# Shaping an antibody interface on arsenate reductase

An isoleucine on one strand of Flavobacteriales arsenate reductase offered a binder both a backbone to pair with and a nonpolar side chain to cover. In the starting antibody Fv, heavy CDR-H3 ran along this strand, CDR-H2 lay against a nearby helix, and the light chain reached a loop glutamate.

Target sequence: MIKVLHNNACSKSRAILEHLDENNVHFEIIDFIENPLSETELRTVVKKLNTDVKDLIRKNDPLFREKYCDKEYTEDEWIKILLESPSLMQRPILIKGSVAMIGRPIENVRFFIEK

Starting design: VH: EVQLVESGGGLVQPGGSLRLSCAASGFTLSDFSMNWVRQAPGKGLEWVGEIENYIDIITTHYAESVKGRFTISRDDSKNSLYLQMNSLKTEDTAVYYCARLPNYRVTRPSPGLRETPWGQGTTVTVSS VL: DIVMTQTPLSLSVTPGQPASISCKSSQSLLRSDGKNYLNWVLQKPGQSPQRLIYEASNRDSGVPDRFSGSGSGTDFTLKISRVEAEDVGVYYCMQYRTLPTFGQGTKLEIK

Predicted structure:
Amino acid sequence: MIKVLHNNACSKSRAILEHLDENNVHFEIIDFIENPLSETELRTVVKKLNTDVKDLIRKNDPLFREKYCDKEYTEDEWIKILLESPSLMQRPILIKGSVAMIGRPIENVRFFIEK
Amino acid sequence: EVQLVESGGGLVQPGGSLRLSCAASGFTLSDFSMNWVRQAPGKGLEWVGEIENYIDIITTHYAESVKGRFTISRDDSKNSLYLQMNSLKTEDTAVYYCARLPNYRVTRPSPGLRETPWGQGTTVTVSS
Amino acid sequence: DIVMTQTPLSLSVTPGQPASISCKSSQSLLRSDGKNYLNWVLQKPGQSPQRLIYEASNRDSGVPDRFSGSGSGTDFTLKISRVEAEDVGVYYCMQYRTLPTFGQGTKLEIK
């Protein structure tokens, strides 16, 4: 089973969800904007992605460009920023057991589903 | 076939303890929010509590009427759900169901995950 | 907690006649995805509860088309267009917009 961290307003993620449906993949969609992650949940997602928290930030977001792009923050500080402003987090994120990936490009999603 | 089977009900005196079990088959129990729901004789359904595994973080929630007395746990190797009931009161007399209820954090399950199976129930009687 | 209030609490219906059950929630069950987080559940005599309607208006597989759910936000209705003997039991609305809560139940009897 795959858990998909997604924002229902995000149209770019729909192609991936259609691909999951077409391949009969069992999945659940989690709207992390409507239902924000706890600190512990977010840190778990970061571990599953095996990435730095900074690399989860949507760099094209106006809030990032206004307040955060010219400063350096610790991992703990980035976590707090994402908890306060969930819209800054990259999506969709696909979670399959102990591993996760950012759901782009779709070629990588196909590979992740098949494992 | 998706199934839930409760066991462990019986007669117990007030202040006593009892442990209920729920064996799941046809799905991986730890993938879902699992719930206990009870029904006192001649009464309606009452949610008792849940255990969820949300991104590998196990969280439990309880109805106020049982908080501090009941504990929900699971054993993933046995695909089983448990309800430990302590300090039992006559008001706890009911049929106890385990159920896979929809998780409020899930906005769109895939079609194969929309099922909400219930067990057949196990009867707990708390009486002198 | 979201309080679910059902009316009536009891119905006695002649076979072939319609029945209607109201469920009101203390808070809106509608989310930003356009869905209402409400199920209708039937418990037939001597049986476990079983879901009839999900997301306020969608019939489960195998549920006859004489059952219909409608409503949005805080006001929901379950209708049975022609009651049959097999429809006897207690009907519950259940919300899952938060931790689950049930209405008091509506007992449907045949007379």

Nothing was measured in a laboratory: the structures were computed, and every effect was judged from the modelled interface. Each variant was made from, and compared with, the incumbent, the best design so far. Numbering is sequential along each chain, and antibody residues are labelled heavy or light.

## The target strand and its surroundings

Heavy Thr107 to Val, in CDR-H3, was predicted to be neutral. Backbone pairing with target Ile29 survived, while the hydroxyl's hydrogen bond gave way to packing against target Ile29 and Asp31, perhaps an even trade.

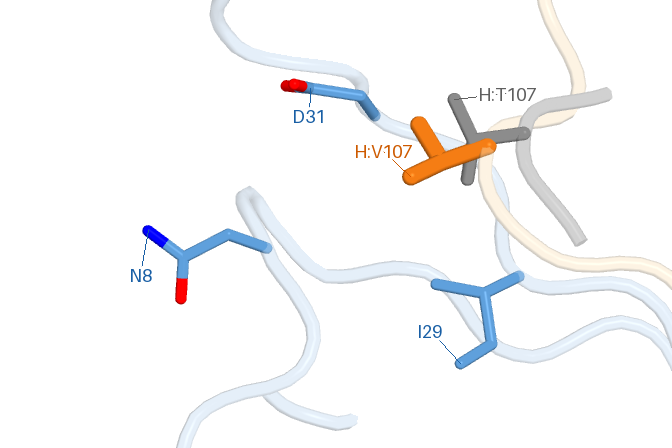
Heavy Thr107 to Val beside target Asn8, Ile29 and Asp31, with the old side chain gray, the new one orange and target residues blue. Here and below, any dashes link polar atoms that lie close in one sampled model; the text follows the consensus of the predictions, so the two can differ.

Light Ser32 to Arg, in CDR-L1, ranked level with the incumbent. Serine had hydrogen-bonded to target Glu34, whereas arginine, despite its complementary charge, only grazed that residue and its neighbours.

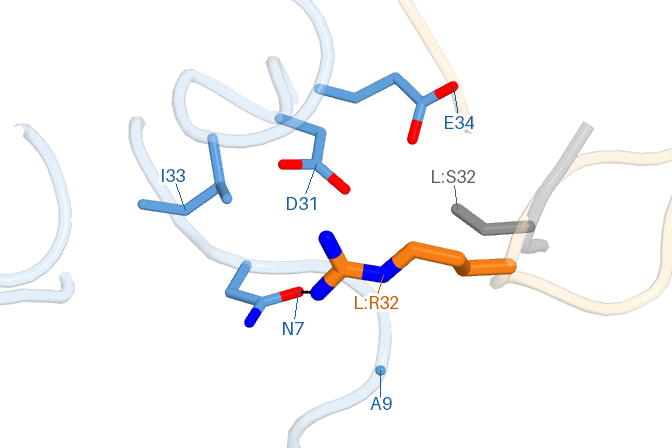
Light Ser32 to Arg near target Asn7, Asp31, Ile33 and Glu34.

Changing heavy Asn53 to Asp in CDR-H2 left predicted binding about the same. The backbone hydrogen bond with target Lys3 persisted, and the added charge found no salt-bridge partner.

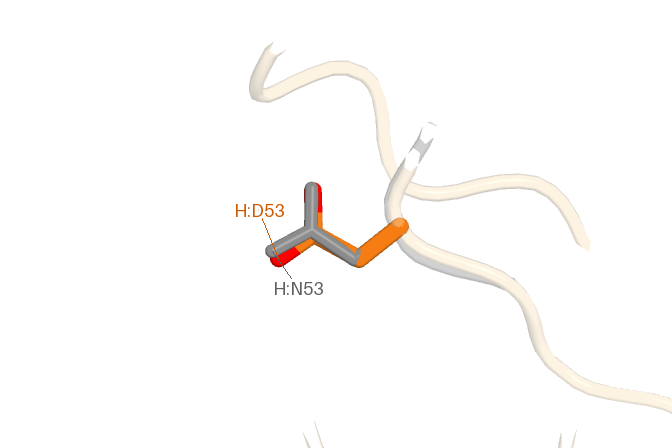
Heavy Asn53 to Asp, with no target residue near enough to be drawn.

Heavy Arg108 to Lys, in CDR-H3, was expected to leave affinity unchanged. Lysine kept the backbone pairing and packing with target Ile29 but lost the salt bridge to target Asp21, suggesting that this bridge contributed little.

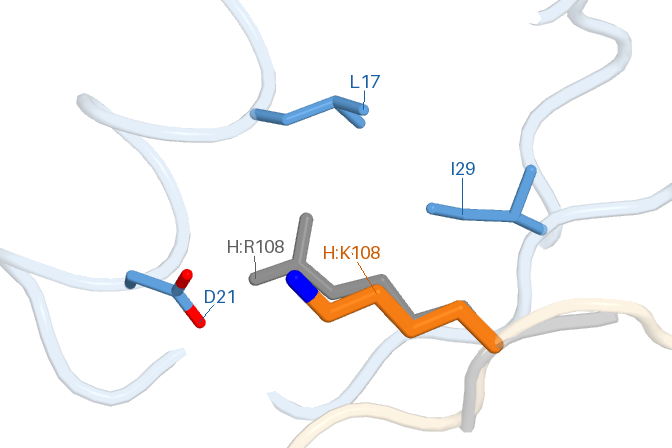
Heavy Arg108 to Lys with target Leu17, Asp21 and Ile29.

The substitution of heavy Tyr104 to Pro, also in CDR-H3, ranked alongside the incumbent. Either ring merely brushed Asn35 in a target loop, although heavy Arg105 gained a backbone hydrogen bond to that residue.

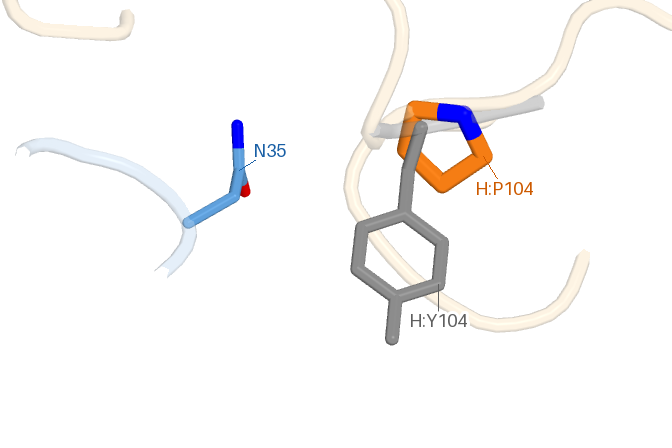
Heavy Tyr104 to Pro beside target Asn35.

In CDR-H1, heavy Phe32 to His was predicted to have little effect. Phenylalanine had rested on target Met1 and histidine made no lasting contact, so this packing appeared dispensable.

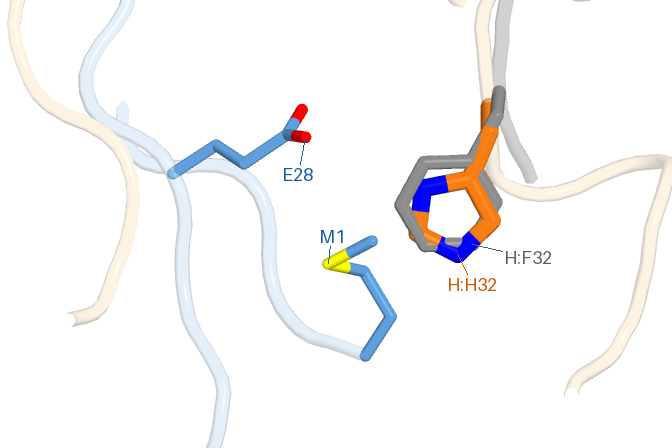
Heavy Phe32 to His near target Met1 and Glu28.

Heavy Tyr104 to Trp ranked neither higher nor lower. The larger ring still only skimmed target Asn35, while heavy Thr107 picked up packing against target Asp31. The starting design remained the incumbent.

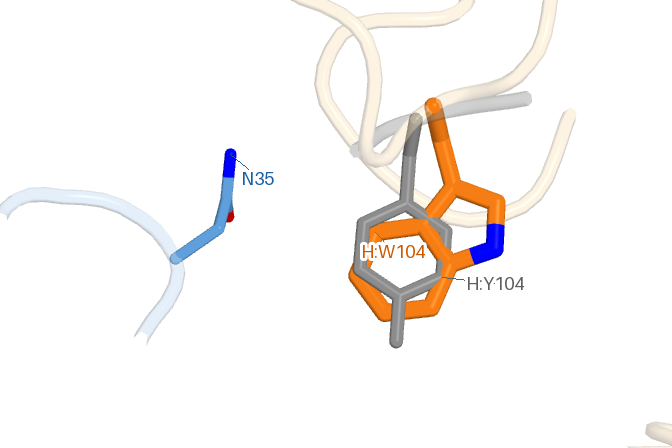
Heavy Tyr104 to Trp beside target Asn35.

Heavy Arg108 to Tyr was expected to enhance affinity greatly, and this variant became the incumbent. Tyrosine gave up the salt bridge to target Asp21, kept the backbone pairing with target Ile29, and packed against target Phe27 as well as Ile29. Elsewhere, heavy Ile55 reached target Leu37, and heavy Arg105 paired its backbone with that of target Asp31. Lysine had shed the same bridge without benefit, so the likely advantage was an aromatic ring covering the strand's nonpolar side chains.

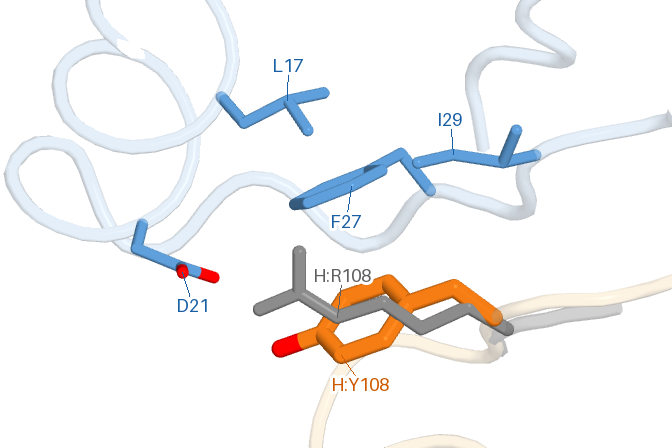
Heavy Arg108 to Tyr with target Leu17, Asp21, Phe27 and Ile29.

## The target helices and the adjoining strands

Heavy Ile57 to Val, in CDR-H2, ranked higher and was carried forward. Both side chains lay against Thr40 and Glu41 on the target helix. Heavy Thr107 gained packing on target Asn8 but lost its side-chain hydrogen bond to target Ile29, and heavy Glu52 came close to the like-charged target Glu41. These contacts did not readily explain the gain.

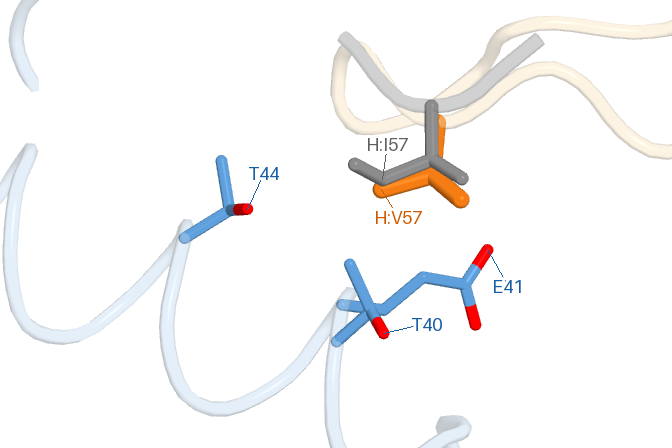
Heavy Ile57 to Val against target Thr40, Glu41 and Thr44.

Heavy Pro111 to Ser, in CDR-H3, was predicted to impair binding severely. Proline had only grazed target Asp21, and serine held no stable contact. Distant contacts shifted too: heavy Tyr54 exchanged target Lys3 for Glu41, and heavy Ile55 exchanged target Leu5 for Ile30. Because proline restricts the backbone, it may have held the loop in a shape that positioned the wider interface.

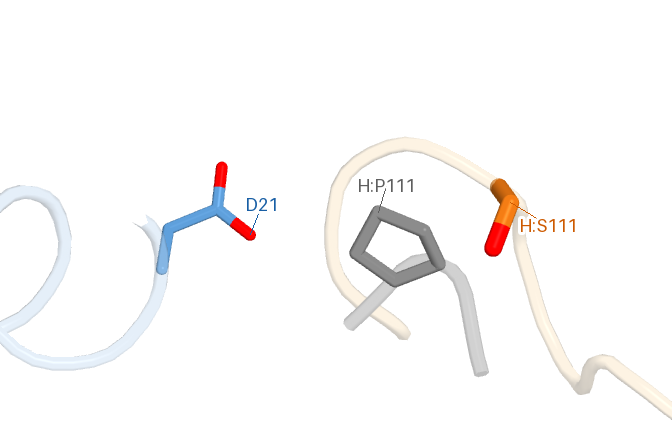
Heavy Pro111 to Ser near target Asp21.

With heavy Tyr54 to Phe, in CDR-H2, expected affinity hardly moved. Without its hydroxyl, the ring stayed on target Ile30, left Lys3 and met Leu37 and Glu41. Heavy Ile55 meanwhile lost target Leu5 and Leu37, so gains and losses may have cancelled.

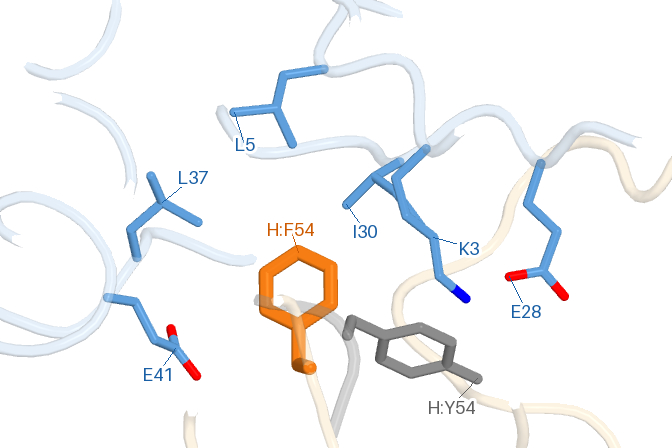
Heavy Tyr54 to Phe among target Lys3, Ile30, Leu37 and Glu41.

A variant combining heavy Ile55 to Leu with heavy Val57 to Pro ranked lower. Isoleucine had nestled among target Leu5, Leu37, Glu41, Thr44 and Val45, of which leucine retained only Leu37 and Glu41. Proline kept target Thr40 but lost Glu41. A looser fit of CDR-H2 against the helix was a plausible cause, though neither substitution could be blamed separately.

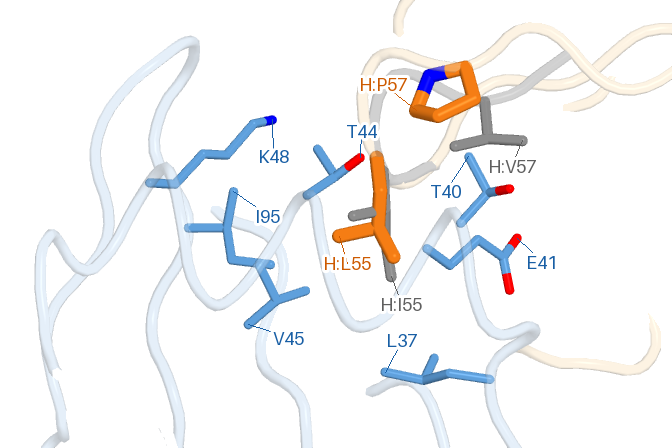
Heavy Ile55 to Leu and heavy Val57 to Pro facing target Leu37, Thr40, Glu41, Thr44 and Val45.

## The target loops beside CDR-H3

Heavy Tyr104 to Ala was expected to reduce affinity. In this incumbent, tyrosine packed against target Asn35 and made a backbone hydrogen bond to it. Alanine kept only the bond, although heavy Arg105 gained packing there. Proline and tryptophan had been tolerated in the starting design, so some bulk or rigidity may have mattered, with the caveat that the backgrounds differed.

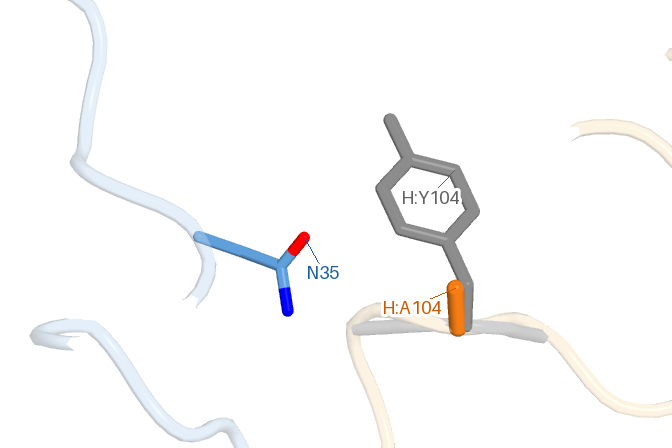
Heavy Tyr104 to Ala beside target Asn35.

Heavy Thr107 to Glu was predicted to be strongly deleterious. Glutamate kept the backbone pairing with target Ile29 and packed against it, but threonine's hydrogen bond and packing with target Asn8 disappeared, and heavy Tyr108 lost target Phe27. Given valine's earlier neutrality, the missing hydroxyl seemed a less likely cause than a longer, negatively charged side chain near target Asp31.

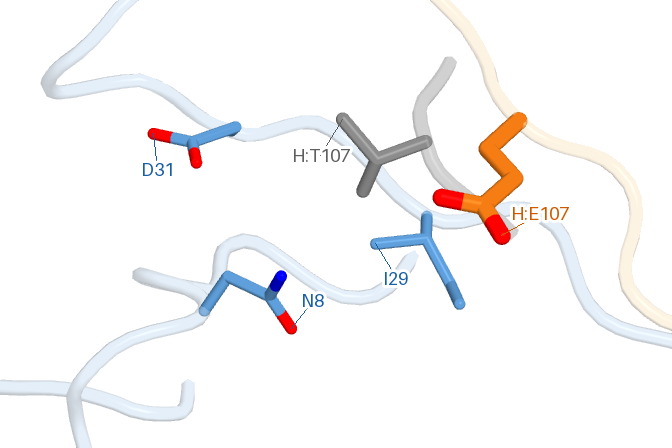
Heavy Thr107 to Glu with target Asn8, Ile29 and Asp31.

## CDR-H2 and its neighbouring loops

Together, heavy Tyr54 to Leu and heavy Pro109 to Val were predicted to improve binding, and both entered the incumbent. Leucine stayed against target Ile30 and made a backbone hydrogen bond to target Lys3, where tyrosine had packed. In CDR-H3, valine touched target Phe27 and Glu28 as lightly as proline had. Heavy Asn53 gained a backbone hydrogen bond to target Lys3, and heavy Arg105 and Ser110 settled against target Asn35 and His26, respectively. Heavy Thr107 let go of target Asn8, and heavy Tyr104 lost its bond to target Asn35. The benefit could not be assigned to either substitution alone.

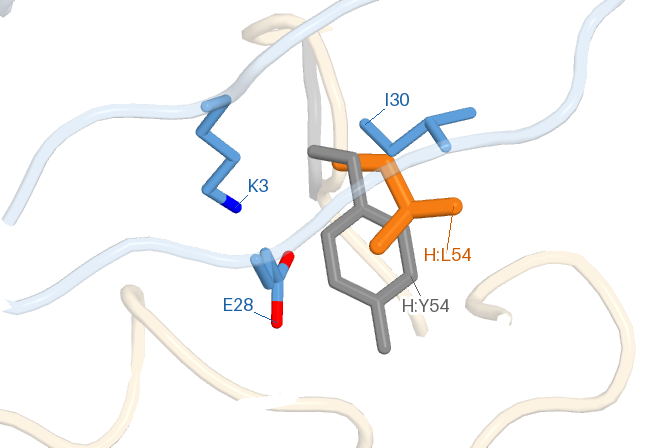
Heavy Tyr54 to Leu near target Lys3, Glu28 and Ile30.

Pairing heavy Met34 to Ile with heavy Asp56 to Gly was predicted to be neutral, and the incumbent stayed. Heavy position 34, in CDR-H1, had no persistent target contact in either form. Glycine surrendered aspartate's packing and salt bridge with target Lys48, while, among other shifts, heavy Ile55 gained a backbone hydrogen bond to that lysine and heavy Val57 reached target Thr44. These may have compensated.

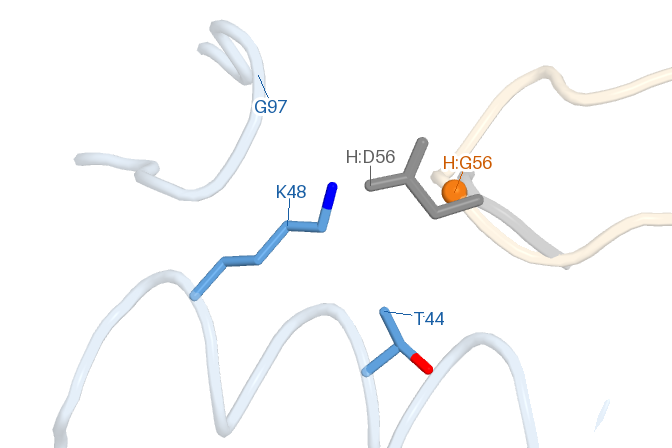
Heavy Asp56 to Gly near target Thr44, Lys48 and Gly97.

## The whole interface

The best design carried heavy Tyr54 to Leu, Ile57 to Val, Arg108 to Tyr and Pro109 to Val. It ranked far higher than the start, and its interface was predicted with confidence.

Final design: VH: EVQLVESGGGLVQPGGSLRLSCAASGFTLSDFSMNWVRQAPGKGLEWVGEIENLIDVITTHYAESVKGRFTISRDDSKNSLYLQMNSLKTEDTAVYYCARLPNYRVTYVSPGLRETPWGQGTTVTVSS VL: DIVMTQTPLSLSVTPGQPASISCKSSQSLLRSDGKNYLNWVLQKPGQSPQRLIYEASNRDSGVPDRFSGSGSGTDFTLKISRVEAEDVGVYYCMQYRTLPTFGQGTKLEIK

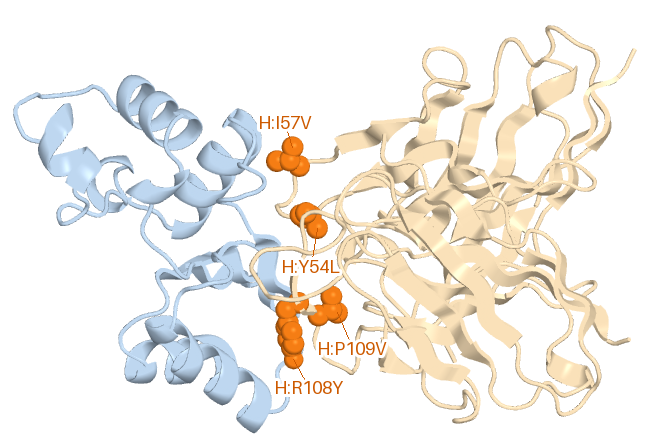
The final complex, with the target pale blue, the binder pale orange and side chains that differ from the start as orange spheres.

Along the strand, the predictions favored backbone pairing from heavy Arg105, Thr107, Tyr108 and Ser110 to target Asp31, Ile29 and Phe27. The clearest side-chain gain came from an aromatic ring at heavy 108, covering target Phe27 and Ile29. Around it, they favored a compact, uncharged residue at heavy 107, proline at heavy 111 and something larger than alanine at heavy 104.

Toward the helix, the preferred arrangement had isoleucine at heavy 55 and valine at heavy 57, with a nonpolar side chain at heavy 54 on target Ile30. Leucine there was supported only together with valine at heavy 109. Salt bridges from heavy Arg105 to target Glu41, and from light Arg31 and Arg97 to target Glu34, were present but never tested by substitution.

The predictions argued against glutamate at heavy 107, serine at heavy 111, alanine at heavy 104, and leucine at heavy 55 combined with proline at heavy 57. Overall, they favored close nonpolar packing around a well-held CDR-H3 backbone.